# Nanobody substitutions against a GreA/GreB C-terminal domain

The target is the C-terminal domain of a GreA/GreB transcription elongation factor from Prosthecobacter.

Target sequence: MNKILYYDRVHLRALQEAELPVDERELIIQIVPNYEADVLSGRISADAPLAKAVLHRRQGDVVTVRTRDQSIPMRILDVEKSRAAG

Starting nanobody (VHH), numbered sequentially rather than by an antibody scheme: QVQLVESGGGLVQAEGSLRLSCLVSGDVVIFFALGWYRQAPGKQREFVARIRNTGSIGYADSVRGRFTISKDNSKKTLYLQMGSLQPEDTAVYYCRLNTIRAYWGQGTQVTVSS

Here is the predicted structure of the unmutated complex.
């Protein structure tokens, strides 16, 4: 499996230890440069903790998204590679 | 530093319609879900509708078919279109954003008269 790069669509799930409702634990995101970021559309700045945890990882990996106040383990469920990567 | 500001509440006659808005401002870094909750006098806050990050939408049974949730990402605004309103829909309506923590708006009063 290839590493996660910019613009790949990444599906993640927060693992049970978080206080999130069972049906609100999934994300579908793309990692983009800062100037393209739009969190509500799922485009996450490469400088953000979520992006740093996910970039260059692979499907099936468990990554830890760390903020100053919390640490949330997440599993990478699926990766759809960008066709425009070139 | 995330803030949620609801608007669009008011007094409306039964069978009427109302559209609520929730403006999302501040540095949102992660987003699991955006939704609406409501609290009637003397009752616990209850779920109304939600849009998940994945795009899937959920409704409480009591509002399914009458209310429609939507968002406009360019305006950073969540909406709740409420139709066929009944006195039982009278409540303070709250916007909620789920990140690593939950953020709540101040609420907007909806009063449905018979």

All structures and binding outcomes here are computed predictions, untested by experiment.

## Phe32Leu + Asn53Ser

Predicted affinity rises with Phe32Leu + Asn53Ser, and this design replaces the start as the incumbent. In CDR1, Leu32 touches less of the target than phenylalanine does but retains target Leu20, Glu24 and Leu27. In CDR2, Ser53 preserves the packing against target Leu27 and the hydrogen bond to the Ile28 backbone.

Binder Arg96 gains a salt bridge to target Glu24, while binder Ile100 leaves target Thr67 and Gln70. The smaller side chains may let the loops settle better, though neither can be credited alone.

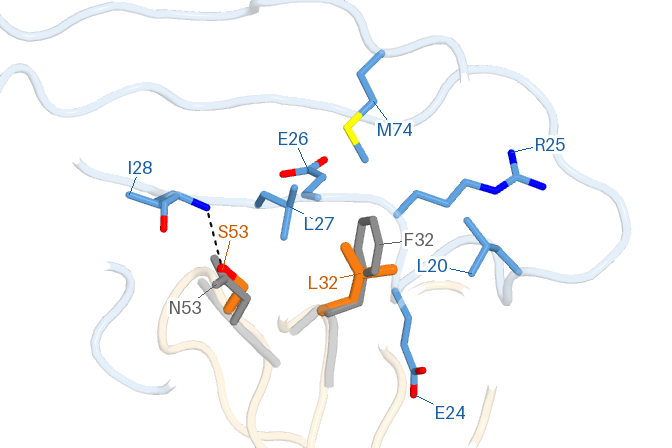
Phe32Leu + Asn53Ser, with old side chains gray, new ones orange and target residues, including Leu20, Glu24, Leu27 and Ile28, blue. Here and below, any dashes link polar atoms that lie close in one sampled model; some don't hold up in repeat predictions, and the text doesn't count them.

## Phe31Ile + Ser53Asp

Phe31Ile + Ser53Asp gives a large predicted loss. No reliable binding pose emerges, so only the old contacts are known: Phe31 against target Leu40, and Ser53 against target Leu27 and the Ile28 backbone. A carboxylate at 53 may be poorly suited to those nonpolar neighbors and to nearby target Glu26.

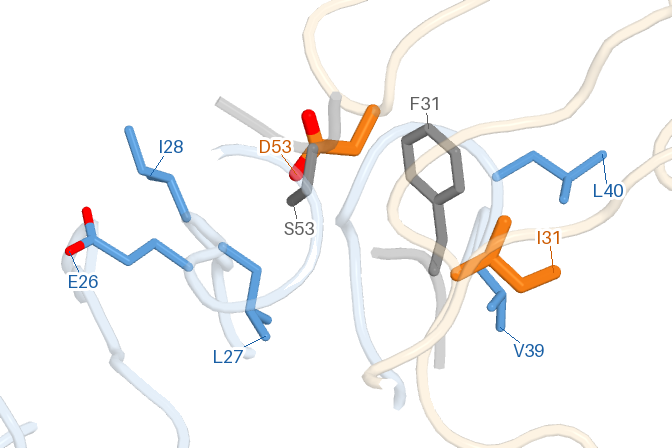
Phe31Ile + Ser53Asp with target Glu26, Leu27, Ile28, Val39 and Leu40.

## Arg50Ser + Ser53Asp

Arg50Ser + Ser53Asp scores far below the incumbent, and the nanobody cannot be placed with confidence. Serine cannot reproduce the salt bridges from Arg50 to target Asp23 and Glu24. Asp53 is common to this loss and the previous one, which casts suspicion on it without isolating its effect.

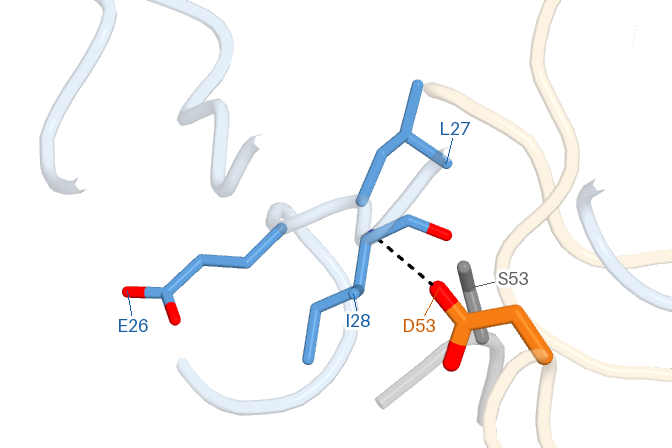
Ser53Asp beside target Glu26, Leu27 and Ile28.

## Val29Asp + Phe31Ile

Val29Asp + Phe31Ile is computed to be favorable and becomes the incumbent. Val29 only grazes target Val39 and Ile44, whereas Asp29 rests against target Thr67. Ile31 keeps target Leu40 and adds Val39, an aliphatic side chain meeting an aliphatic patch. Binder Asp27 gains a salt bridge to target Arg68, and binder Ile100 regains target Gln70. Since Ile31 is tolerated here, Asp53 is the likelier cause of their earlier joint loss.

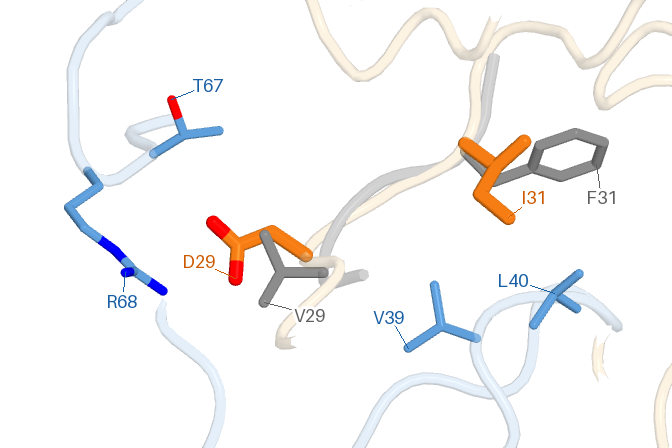
Val29Asp + Phe31Ile with target Val39, Leu40, Thr67 and Arg68.

## Leu32Ile + Ser53Phe

With Leu32Ile + Ser53Phe, predicted affinity falls steeply. Ile32 leaves target Leu20 and lies along Glu24 through Leu27. Phe53 trades target Leu27 for Leu40 and bonds to Ile28 backbone to backbone. Binder Ile30, Ala33 and Arg50 lose contact with target Leu27, Glu24 and Asp23 respectively, suggesting that the ring or the altered branching displaces its neighbors.

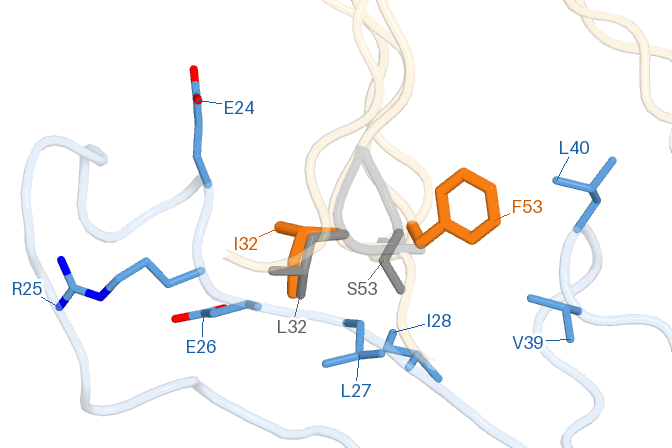
Leu32Ile + Ser53Phe with target Glu24 through Ile28, Val39 and Leu40.

## Ala33Arg + Leu34Phe

Ala33Arg + Leu34Phe is computed to be strongly unfavorable and yields no dependable pose. In the incumbent, Ala33 sits against target Glu24, and Leu34 has no consistent target contact. Arginine would complement the glutamate's charge but may not fit in a methyl group's space. Phe34 could also disturb the nanobody's own packing.

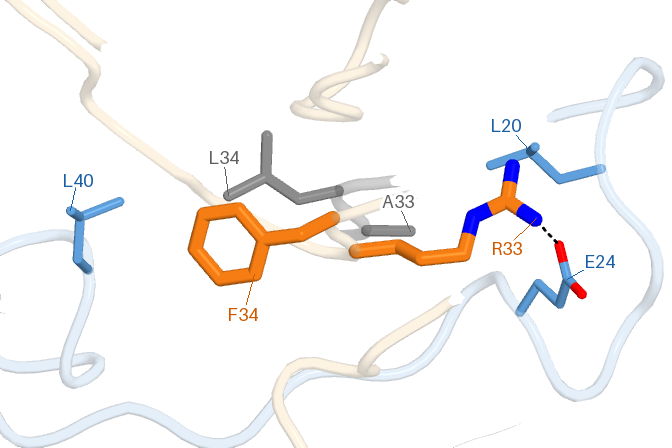
Ala33Arg + Leu34Phe with target Leu20, Glu24 and Leu40.

## Asp27Glu + Ile100His

Asp27Glu + Ile100His scores below the incumbent. Glu27 keeps the salt bridge to target Arg68 and adds packing against it. In CDR3, His100 retains target Gln70 and Ile72, reaches Leu20 and hydrogen-bonds to Gln70. These added contacts do not explain the loss.

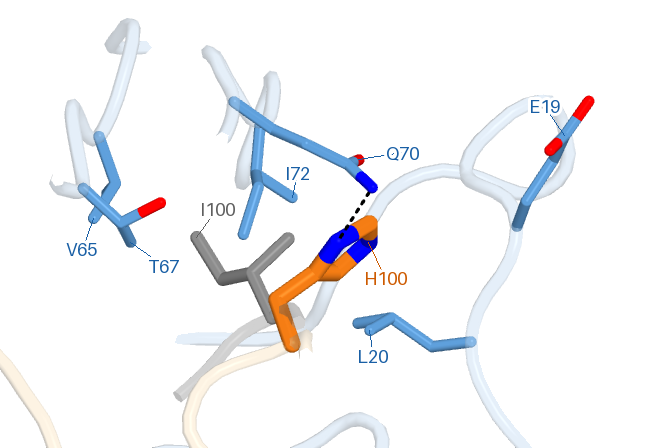
Ile100His with target Leu20, Thr67, Gln70 and Ile72.

## Val28Leu + Asp29Glu

Val28Leu + Asp29Glu leaves predicted affinity essentially unchanged, so the incumbent stays. Leu28 touches target Leu40 as well as Val39, and Glu29 keeps target Thr67 while bonding to the Arg68 backbone. The cost of ordering longer side chains may offset what their reach adds.

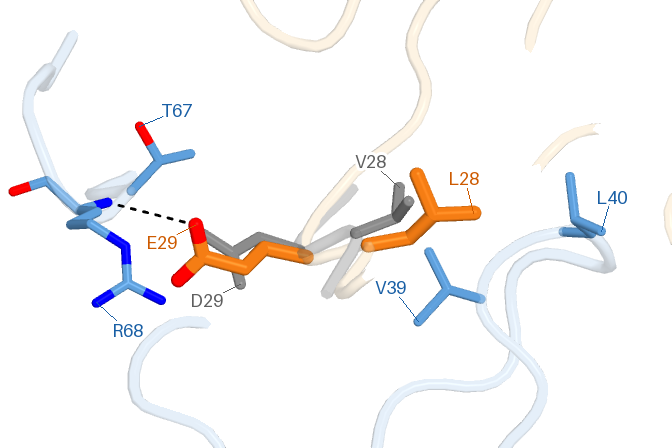
Val28Leu + Asp29Glu with target Val39, Leu40, Thr67 and Arg68.

## Ile100Gly + Arg101Thr

Ile100Gly + Arg101Thr brings a predicted gain and is carried forward as the incumbent. Gly100 gives up packing against target Gln70 and Ile72 but bonds to Gln70 through its backbone. Thr101 only brushes the target, losing arginine's salt bridge to Asp69 and backbone bond to Gln70.

Binder Asp27 gains a backbone hydrogen bond to target Arg68, while binder Arg50 loses its bridge to target Asp23. A less bulky, more flexible CDR3 may seat better, although the contacts alone do not account for the gain.

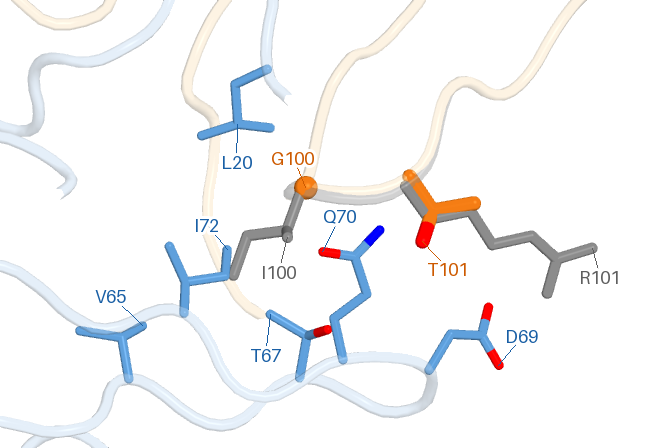
Ile100Gly + Arg101Thr with target Thr67, Asp69, Gln70 and Ile72.

## Ala33His + Ser53Ile

A large predicted loss follows Ala33His + Ser53Ile, and the binding geometry becomes uncertain. Both substitutions enlarge small residues that lie against the target, Ala33 at Glu24 and Ser53 at Leu27. Crowding is plausible, and isoleucine also lacks a hydroxyl to offer the backbone of target Ile28.

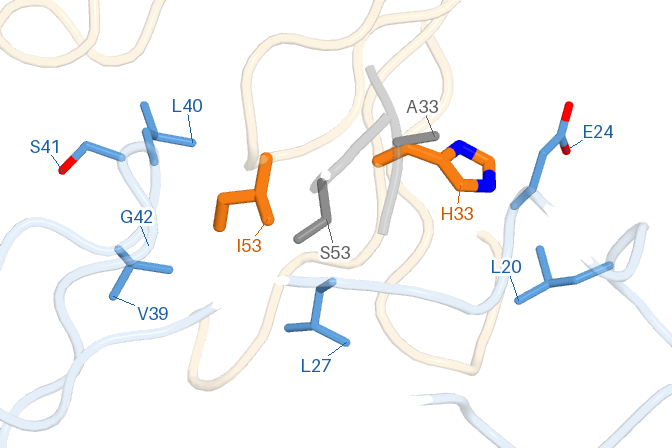
Ala33His + Ser53Ile with target Leu20, Glu24, Leu27 and Val39 through Gly42.

## Asp27Glu + Asn98Ile

Predicted affinity falls with Asp27Glu + Asn98Ile. Glu27 keeps the backbone bond to target Arg68 and adds a salt bridge, while Ile98 replaces a hydrogen bond to target Glu24 with nonpolar contact. Nearby, binder Leu32 shifts from target Leu20 to Glu24, and binder Ala33 and Arg50 stop packing against that glutamate, though Arg50 recovers target Asp23. Depriving a carboxylate of a polar partner is probably costly, but Glu27 appears in an earlier loss too.

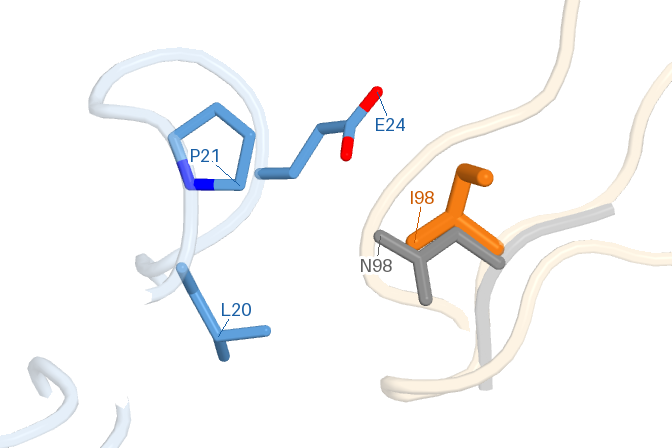
Asn98Ile beside target Leu20, Pro21 and Glu24.

## Ser53Trp + Asn98Tyr

Ser53Trp + Asn98Tyr scores far below the incumbent, with no trustworthy pose to inspect. Large aromatics replace compact residues that hydrogen-bond to the target's Ile28 backbone and Glu24. Both new side chains can donate hydrogen bonds, but probably not from the same positions.

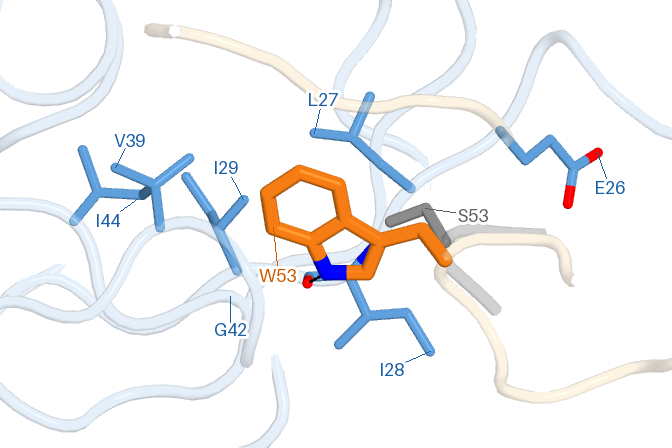
Ser53Trp with target Glu26 through Ile29, Val39 and Ile44.

## Ala33Gly + Thr54Asn

Ala33Gly + Thr54Asn is computed to be unfavorable. Gly33 all but loses target Glu24, and Asn54 keeps target Ile28 but not Glu26. Binder Leu32 picks up target Glu24, while binder Arg52 loses its bond to the backbone of target Asp23. Thinner packing along this acidic stretch may explain the result.

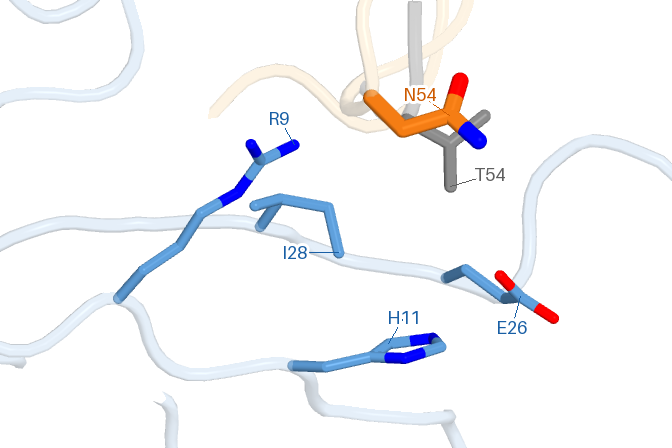
Thr54Asn with target Arg9, His11, Glu26 and Ile28.

## Asp29Leu + Ser53Asn

Predicted affinity falls sharply with Asp29Leu + Ser53Asn. Leu29 still meets target Thr67 but lacks the bond that Asp29 makes to the target's Arg68 backbone in the incumbent. Asn53, the starting residue, has the same partners as serine, yet binder Ile30 and Thr54 lose target Leu27 and Glu26 respectively. Either the missing bond or the extra bulk at 53 could be responsible.

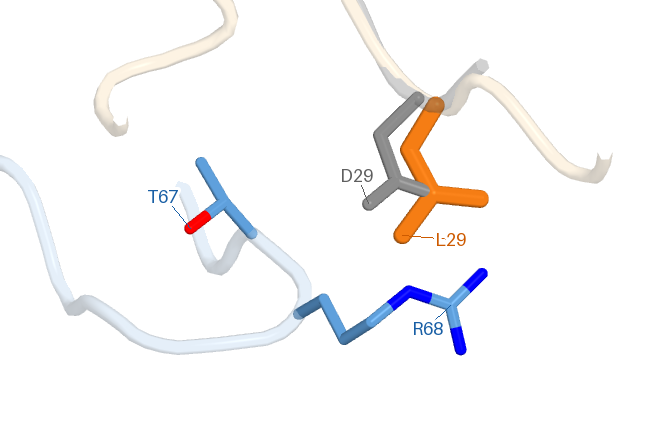
Asp29Leu beside target Thr67 and Arg68.

## Ile31Gln + Leu32Gly

Ile31Gln + Leu32Gly produces a large predicted loss. The packing of Ile31 against target Val39 and Leu40, and of Leu32 against target Leu20 and Leu27, gives way to glancing contact. The nanobody shifts, and its Asp27, Lys76 and Asn98 lose target Arg68, Leu40 and Glu24 respectively. The hydrophobic pair therefore appears to anchor the wider interface.

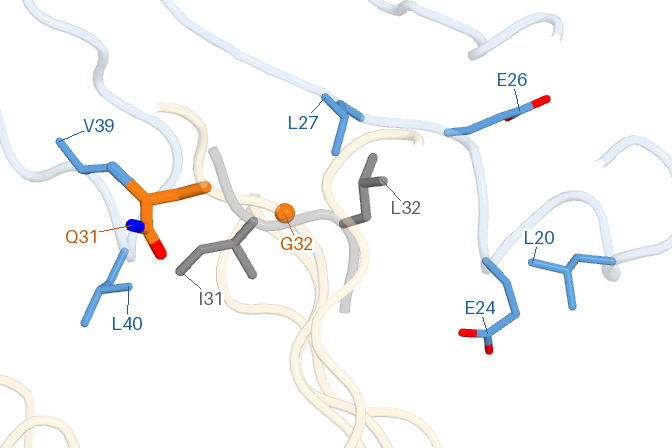
Ile31Gln + Leu32Gly with target Leu20, Glu24, Leu27, Val39 and Leu40.

## Ile30Phe + Ser53Asn

The design with Ile30Phe + Ser53Asn scores below the incumbent. Phe30 adds target Leu50 to Leu27, Val65 and Thr67, and Asn53 keeps serine's partners. Binder Thr101 and Tyr103 gain contacts with target Asp69 and Arg68 respectively. However, binder Asp27 and Asp29 lose their hydrogen bonds to target Arg68, and Asp29 leaves target Thr67. The ring may pry CDR1 from that loop, though Asn53 could also contribute.

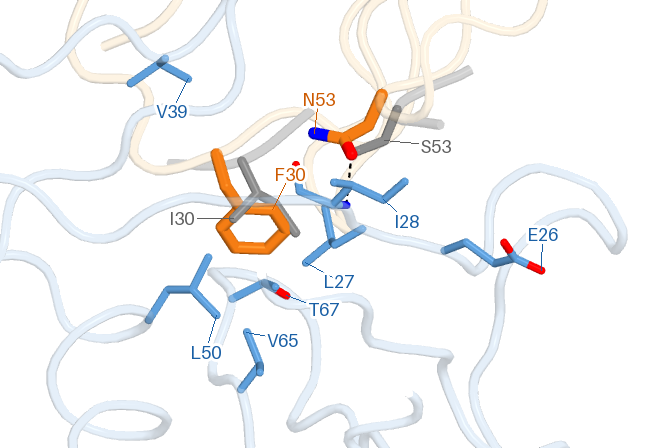
Ile30Phe + Ser53Asn with target Leu27, Ile28, Leu50, Val65 and Thr67.

## Val28Ile + Asp29Leu

Val28Ile + Asp29Leu scores about level with the incumbent and is not adopted. Ile28 keeps target Val39, while Leu29 keeps target Thr67 without the bond to the Arg68 backbone. Binder Thr101 gains a hydrogen bond to target Asp69. Leu29 is tolerated here, which points to Asn53, alone or in combination, as the source of the Asp29Leu + Ser53Asn loss.

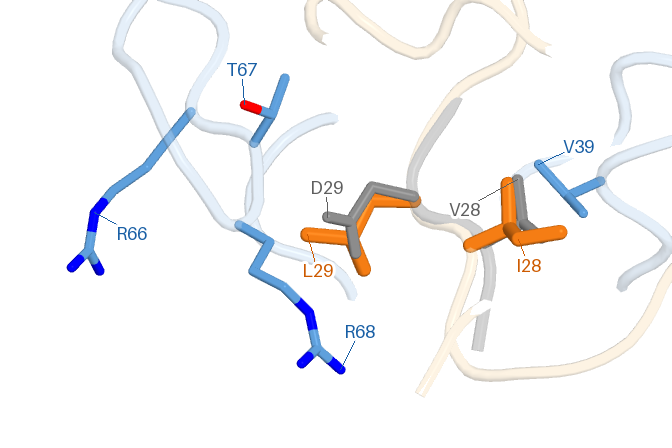
Val28Ile + Asp29Leu with target Val39, Arg66, Thr67 and Arg68.

## Val29Asp + Phe31Ile + Phe32Leu + Asn53Ser + Ile100Gly + Arg101Thr

The best design overall is the incumbent established by Ile100Gly + Arg101Thr. It scores far above the start, and its interface is predicted with confidence.

Final sequence: QVQLVESGGGLVQAEGSLRLSCLVSGDVDIILALGWYRQAPGKQREFVARIRSTGSIGYADSVRGRFTISKDNSKKTLYLQMGSLQPEDTAVYYCRLNTGTAYWGQGTQVTVSS

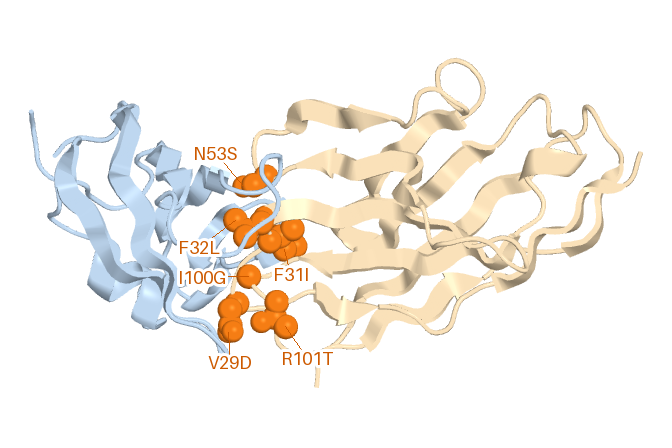
The final complex, with the target pale blue, the binder pale orange and side chains that differ from the start as orange spheres.

## What the predictions favor against this target

Substitutions come in pairs, so preferences at single positions are inferences. The predictions favor an aliphatic center in CDR1: Ile30 on target Leu27, Val65 and Thr67, Ile31 on target Val39 and Leu40, and Leu32 on target Leu20 and Leu27. The binder's framework residues Lys71, Asn73 and Lys76 also engage target Leu40.

Polar contacts surround this center. Target Glu24 takes salt bridges from binder Arg50 and Arg96 and a hydrogen bond from Asn98, with the small Ala33 alongside. Binder Arg52 and Ser53 bond to the target backbone at Asp23 and Ile28, and binder Thr54 covers target Glu26 and Ile28. The target loop from Arg68 to Gln70 hydrogen-bonds with binder Asp27, Asp29, Gly100 and Tyr103, and the compact Gly100 and Thr101 pair is preferred there. Binder positions 28 and 29 are comparatively tolerant.

The clearest thing to avoid is anything larger than serine at binder position 53, since every design that replaces it shows a predicted loss. Losses also accompany replacing Ala33, stripping hydrophobic side chains from 31 and 32, lengthening Asp27, or placing isoleucine or tyrosine at 98. Overall, the predictions favor compact, chemically matched side chains over larger ones that simply touch more of the target.